The target was the ribonuclease VapC from Thermaceae: MIPPFLDTSALVKRYDPHEPGGSEVRALLEGAKAVLVSSLAIVEAVSAFRIKERQGVFTPEEVHLAVEALEAHAALQYRSVPPRPPVLREAKRLLLRHKLRAYDALHLATALVVARVGGLHPQELPFWTADEEQAKAAEAEGLAVRRV

The starting design was a 93-residue minibinder: DPLFRKLLAMGLFRREYRRLMAMIEKGEVYQNPENFEEAILMADILFDFIIKHGVLEKLPDPDAAGRRFKRQLRRRYREENGLPPDDDDRRRR

Computed backbone of the complex, before any changes:
């Protein structure tokens, strides 16, 4: 079975019980032996938890628990892919073709490069995102997009 | 080594390992900088996974295996392309 790739917008839903689409993300990830992420997604997820705290959605204790859970999953289940030169080159190509923020392009580039180095056609790699602009770009690049 | 065998049996990890070994065996890693950079990325993914699942727990420095592997690839890439040794590979006698 091919591990799903999640960008940060999808990944954070695992850690917020009230997020729309969270049940689908949790069911996916509890059934997965491995999960592909950019190493940037771990840092961005912690930032997202702190934003939820400032908004009153998370208490400080909930941030702490989410970070602990994230770190535990990252140690055992998440395959972190660093932004090496092939990813950076792909991200630049994507930014010239799509209306994406830099970090969005880095996530999409990571998925495309991982598929290529793994010998997969892009349509074989599930790409999970909650961001519609990201989803459109990923579809245009041929990934098997899942919207949450 | 049952954990390592289990990790190798996983689809993406097994696929990445096989592809990396095939590129090395066929000499494709050394043909151009793009192939070399992709091999380095595949090694990063592979060793990150191996370290996280404790396959290299017996080593005094678990990161060292990945660094040594990548250094050996870089040395051979430079040799195959007629480049001088890397500064890191310029160990004295």
């Amino acid at each position: 079975m091919i591990p799903p790739f999640l960008d940060t917008s999808a990944l954070v839903k695992r850690y917020d019980p009230h997020e729309p689409g969270g049940s689908e993300v949790r069911a996916l990830l509890e059934g997965a032996k491995a999960v592909l992420v950019s190493s940037l997604a771990i840092v961005e997820a912690v930032s997202a938890f702190r934003i939820k705290e400032r908004q009153g959605v998370f208490t400080p204790e909930e941030v702490h628990l989410a970070v602990e859970a994230l770190e535990a999953h990252a140690a055992l289940q998440y395959r972190s892919v660093p932004p090496r030169p092939p990813v950076l080159r792909e991200a630049k190509r994507l930014l010239l073709r799509h209306k994406l923020r830099a970090y969005d392009a880095l996530h999409l580039a990571t998925a495309l490069v991982v598929a290529r180095v793994g010998g997969l056609h892009p349509q074989e790699l599930p790409f999970w995102t909650a961001d519609e602009e990201q989803a459109k770009a990923a579809e245009a690049e041929g990934l098997a997009v899942r919207r949450v | 080594d049952p954990l390592f065998r289990k990790l190798l049996a996983m689809g993406l990890f097994r696929r990445e390992y096989r592809r990396l070994m095939a590129m090395i065996e066929k000499g494709e890693v050394y043909q151009n900088p793009e192939n070399f950079e992709e091999a380095i990325l595949m090694a990063d993914i592979l060793f990150d996974f191996i370290i996280k699942h404790g396959v290299l727990e017996k080593l005094p420095d678990p990161d060292a295996a990945g660094r040594r592997f990548k250094r050996q690839l870089r040395r051979r890439y430079r040799e195959e392309n007629g480049l001088p040794p890397d500064d890191d590979d310029r160990r004295r006698r």

The site on VapC combined nonpolar residues, including Val81, Pro82, Pro86 and Val117, with the positive charges of Arg79, Arg84, Arg89 and Arg116. The binder's third helix covered most of it, while the second helix met the target's stretch from Val117 to Leu120. All structures and effects described here were computed, and none was measured in the laboratory.

The first step put glutamate in place of Asp44, in the binder's third helix, and the predicted effect was negative. Aspartate had rested against the target's Pro82 and formed a salt bridge with Arg84. The variant could not be placed reliably on VapC. Since glutamate keeps the charge, its extra length may have been the problem. The starting design remained the running best.

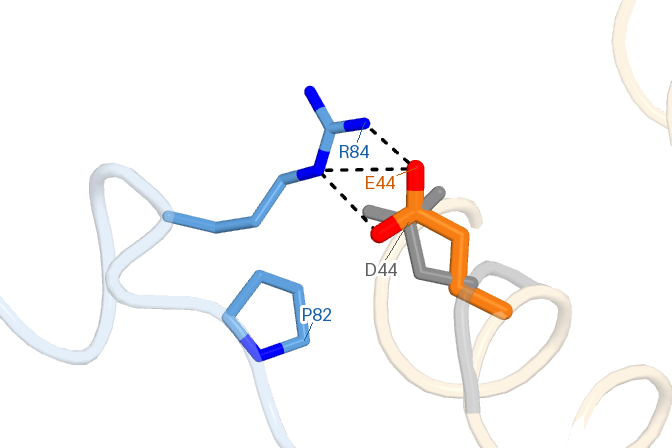
Glutamate (orange) in place of the binder's Asp44 (gray), with target Pro82 and Arg84 (blue). The close-ups each come from a single predicted structure, whose polar contacts are dashed; the text counts only contacts that most of the models share.

Leucine in place of Lys52, farther along that helix, also had a negative predicted effect and was dropped. Lysine had touched the target's Ala75 and hydrogen-bonded to Ser80 and the backbone of Ala74 and Tyr78. A leucine side chain cannot donate hydrogen bonds, which may be why no dependable binding arrangement emerged.

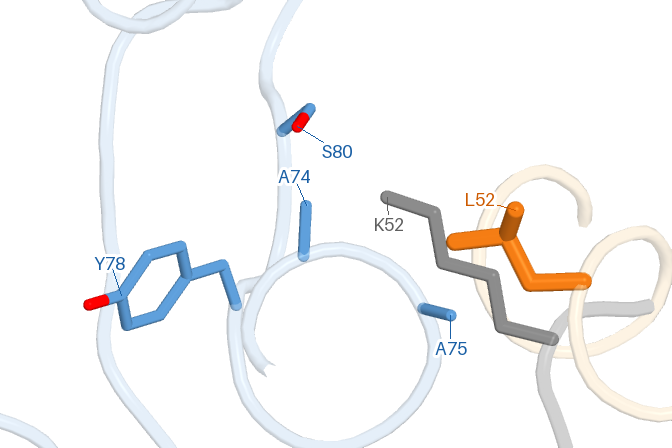
Leucine in place of Lys52, overlaid on the earlier design's pose, with target Ala74, Ala75, Tyr78 and Ser80.

For isoleucine in place of Gly11, in the second helix, the prediction was negative. Glycine had made no consistent contact with VapC, and the variant's placement was uncertain, so contacts do not explain the result. The swap was discarded.

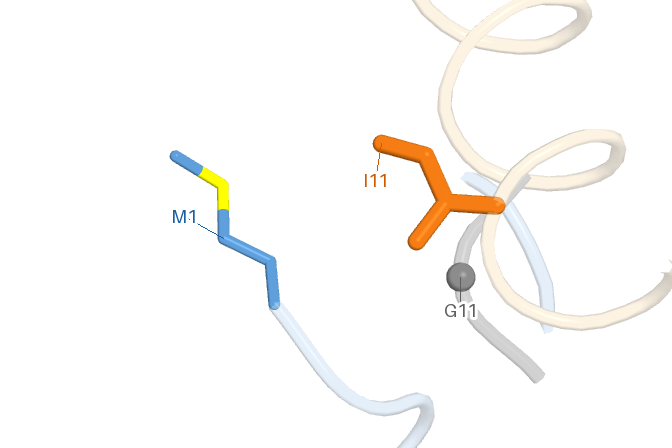
Isoleucine in place of Gly11, with target Met1.

Glutamate in place of His53, in the third helix, had a large positive predicted effect and gave a new running best. Histidine had hydrogen-bonded to the backbone of the target's Leu76, whereas glutamate formed a salt bridge with Arg79. Elsewhere, binder Leu12 gained contact with target Gly118 and Leu120, and binder Leu41 with target Pro86. An acid suits a neighboring arginine, but this step alone could not separate the value of adding glutamate from that of removing histidine.

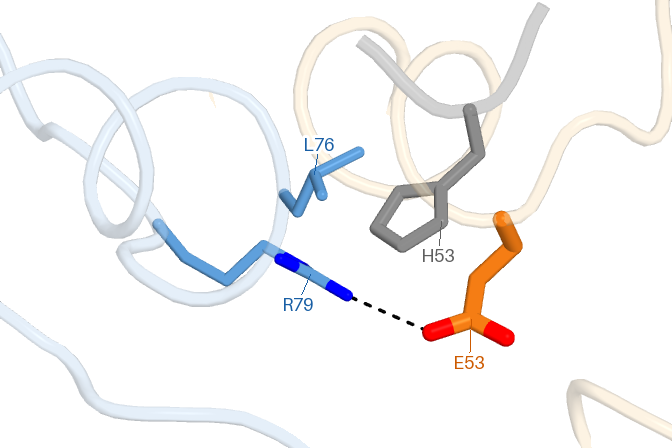
Glutamate in place of His53, with target Leu76 and Arg79.

Next came valine in place of Glu16, in the second helix, with a positive predicted effect. Glutamate had only grazed the target's Val117 and Gly118. Valine settled against Val117, plausibly because a nonpolar side chain matches that surface better than a charge does. Binder Leu12 also reached target Leu36, while binder Arg15 traded a salt bridge with target Glu124 for contact with Gly118 and a hydrogen bond to the Gly119 backbone. The swap was carried forward.

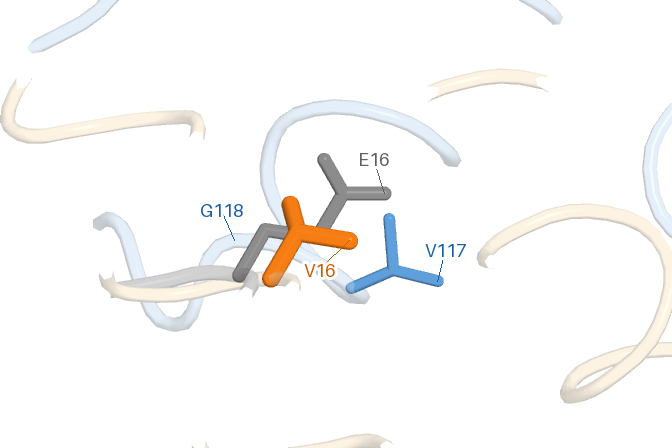
Valine in place of Glu16, with target Val117 and Gly118.

Lysine in place of Arg19, a helical turn away, was neutral in the prediction. Arginine had hydrogen-bonded to the backbone of the target's Val117, and lysine leaned on that residue instead, suggesting that the bond was dispensable. Arginine stayed.

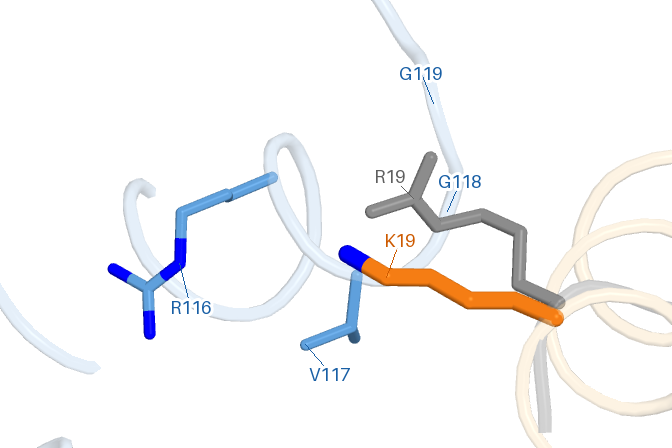
Lysine in place of Arg19, with target Arg116, Val117, Gly118 and Gly119.

The predicted effect of glutamate in place of Ile40, in the third helix, was neutral too. Both side chains lay against the target's Arg84, and the opposite charges produced no salt bridge. Binder Arg19 gained contact with target Gly118 and Gly119, and binder Leu56 with target Leu76, but binder Leu12 and Phe13 left target Leu120 and Arg79, respectively. The running best was unchanged.

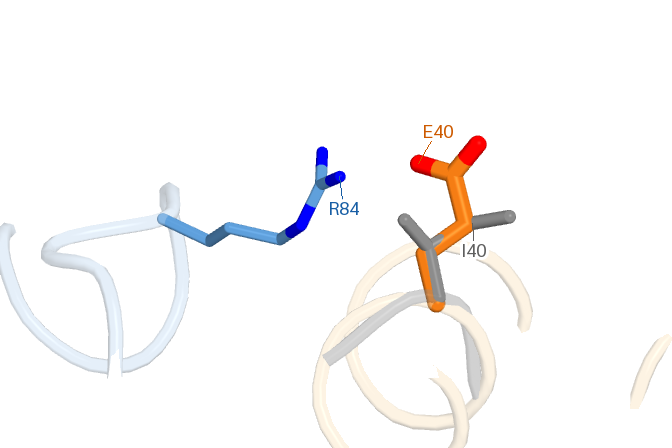
Glutamate in place of Ile40, with target Arg84.

Histidine in place of Arg19 made no appreciable predicted difference and was not kept. It preserved the hydrogen bond to the backbone of the target's Val117 and also rested on that residue, so this position appeared to accept quite different shapes.

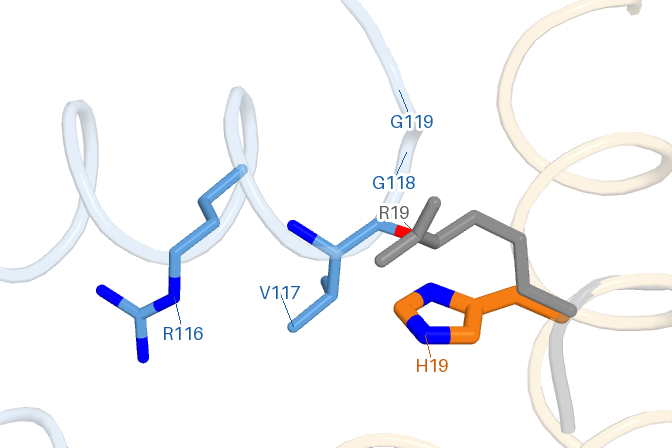
Histidine in place of Arg19, with target Arg116, Val117, Gly118 and Gly119.

With valine in place of Arg15, also in the second helix, the predicted effect was neutral. Arginine had lain across the target's Gly118 and Leu120 and hydrogen-bonded to the Gly119 backbone. Valine retained only the Gly118 contact, implying that the longer reach added little. Arginine was retained.

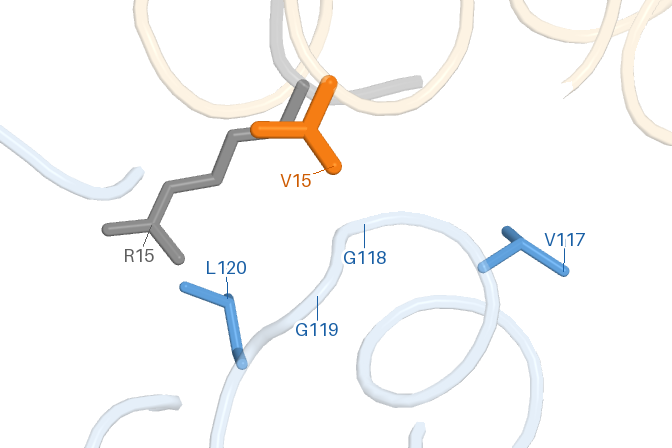
Valine in place of Arg15, with target Val117, Gly118, Gly119 and Leu120.

Proline in place of Gly11 had a positive predicted effect and joined the running best. Where glycine had scarcely reached the target's Met1, proline sat against it. Binder Lys52 gained contact with target Leu76, while binder Leu12 and Phe13 lost theirs with target Leu120 and Arg79. Isoleucine had been unfavorable here in the starting design, so nonpolar bulk alone seems an unlikely explanation. Proline's compact ring or restricted backbone may have mattered.

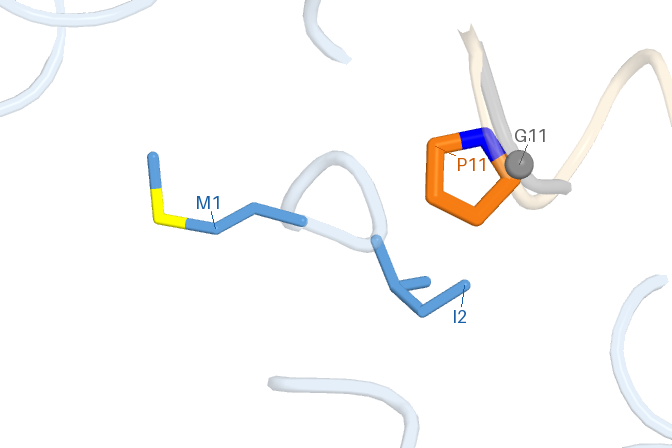
Proline in place of Gly11, with target Met1 and Ile2.

The following step, glutamine in place of Glu37 in the third helix, gave a neutral prediction. Contact with the target's Pro85 and Pro86 persisted, and the salt bridge with Arg89 became a hydrogen bond. Binder Arg15 also paired with target Glu124. An uncharged polar group apparently sufficed, though the running best kept glutamate.

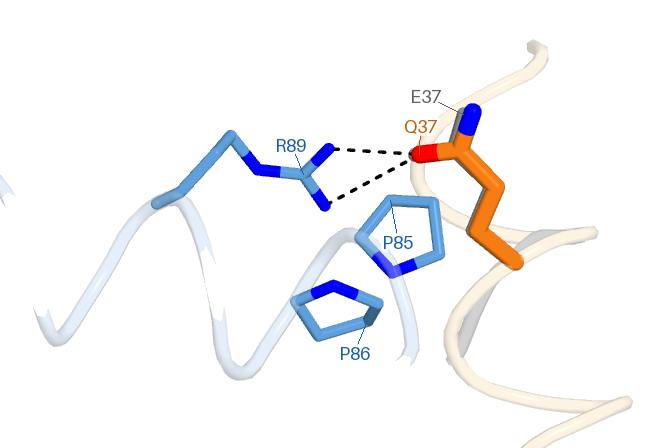
Glutamine in place of Glu37, with target Pro85, Pro86 and Arg89.

Tyrosine in place of Phe49, in the same helix, had a neutral predicted effect. Either ring lay against the target's Arg79, and the added hydroxyl found no evident partner. Binder Arg15 gained a hydrogen bond to the backbone of target Gly118, but the swap was not adopted.

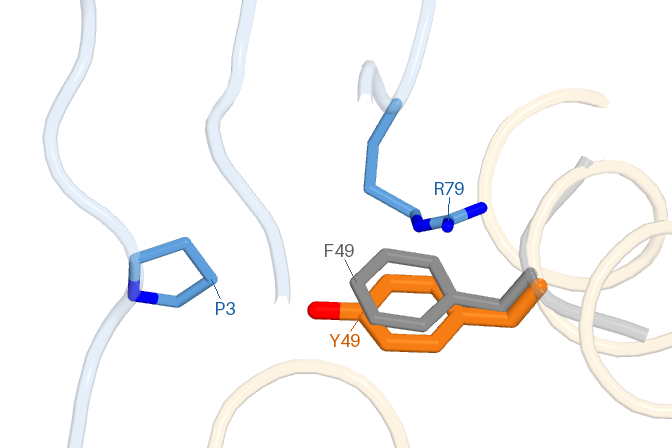
Tyrosine in place of Phe49, with target Pro3 and Arg79.

Putting aspartate in place of Glu38 left the prediction essentially level, and the running best stood. The shorter acid on the third helix still paired with the target's Arg116 and touched Val117. Binder Arg15 exchanged its hydrogen bond to target Gly119 for a salt bridge with Glu124, and binder Val16 and Lys52 lost contact with target Val117 and Leu76. Acid length seemed less critical here than at position 44.

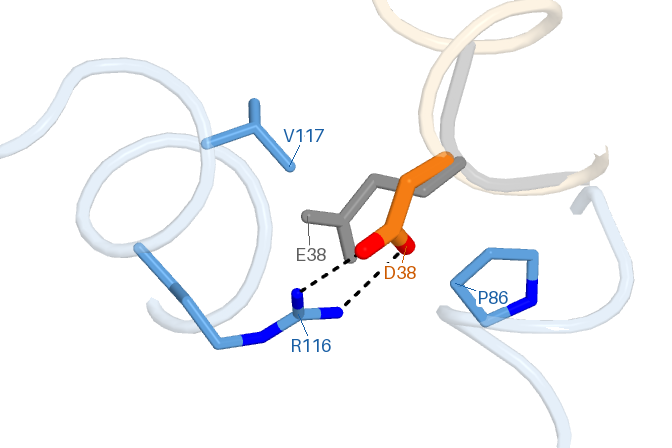
Aspartate in place of Glu38, with target Pro86, Arg116 and Val117.

For tryptophan in place of Glu53, the predicted effect was negative. The salt bridge with the target's Arg79 disappeared and tryptophan found no lasting contact, although binder Arg15 paired with target Glu124. This step changed both charge and size, so it could not distinguish their effects. Glutamate stayed.

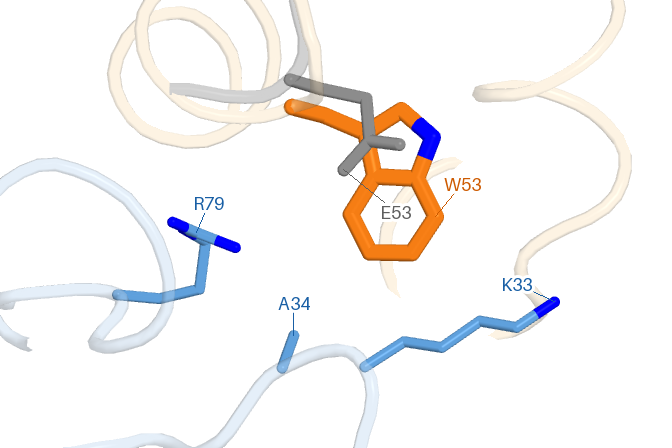
Tryptophan in place of Glu53, with target Lys33, Ala34 and Arg79.

Glutamine in place of Glu34, early in the third helix, was predicted to be neutral and was set aside. Both residues merely brushed the target's Arg89, so there was probably little to lose. Binder Lys52 slipped away from target Leu76 without apparent cost.

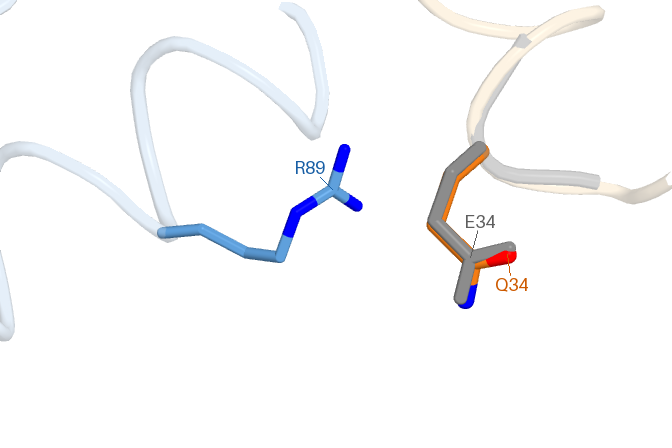
Glutamine in place of Glu34, with target Arg89.

Alanine in place of Glu53 had a neutral predicted effect, leaving the running best as it was. Like tryptophan, alanine gave up the salt bridge with the target's Arg79 and made no regular contact, while binder Arg15 paired with target Glu124. The Arg79 bridge therefore seemed dispensable. Histidine and tryptophan both fared worse than glutamate, which suggests that avoiding a bulky ring mattered more than supplying a charge.

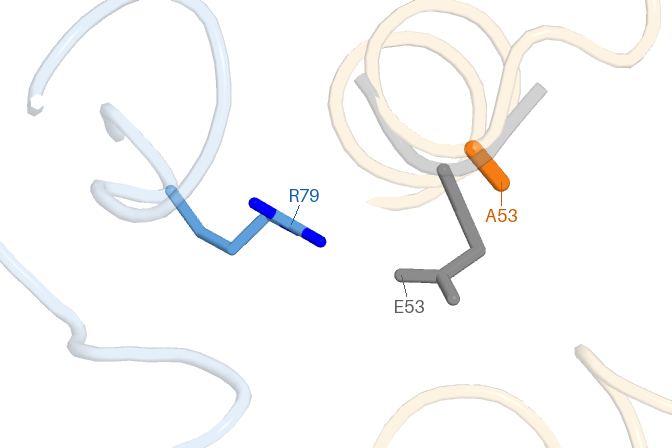
Alanine in place of Glu53, with target Arg79.

The best design overall carried Pro11, Val16 and Glu53, with a large positive predicted effect relative to the start and a confidently modelled interface: DPLFRKLLAMPLFRRVYRRLMAMIEKGEVYQNPENFEEAILMADILFDFIIKEGVLEKLPDPDAAGRRFKRQLRRRYREENGLPPDDDDRRRR

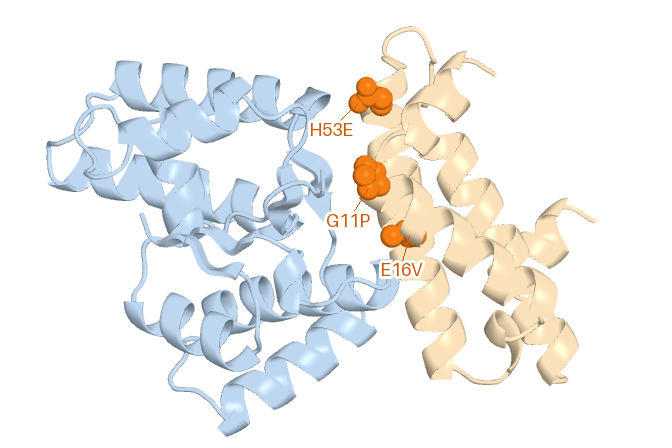
The final complex, with VapC in pale blue, the binder in pale orange and the side chains that differ from the start as orange spheres.

Against VapC, the predictions favored a third helix with aspartate at binder position 44, facing target Arg84, and lysine at 52, donating hydrogen bonds to the target's backbone. Binder Leu41, Met42 and Ile45 supplied nonpolar contacts, although they were never varied. Position 53 did well with glutamate or alanine. On the second helix, compact nonpolar residues were preferred: proline at 11 against target Met1, and valine at 16 against target Val117.

Binder positions 15, 19, 34 and 40 tolerated the alternatives tried, while 37 accepted an acid or an amide, 38 either acid, and 49 phenylalanine or tyrosine. The predictions argued against a longer acid at 44, leucine at 52, isoleucine at 11, glutamate at 16, and histidine or tryptophan at 53.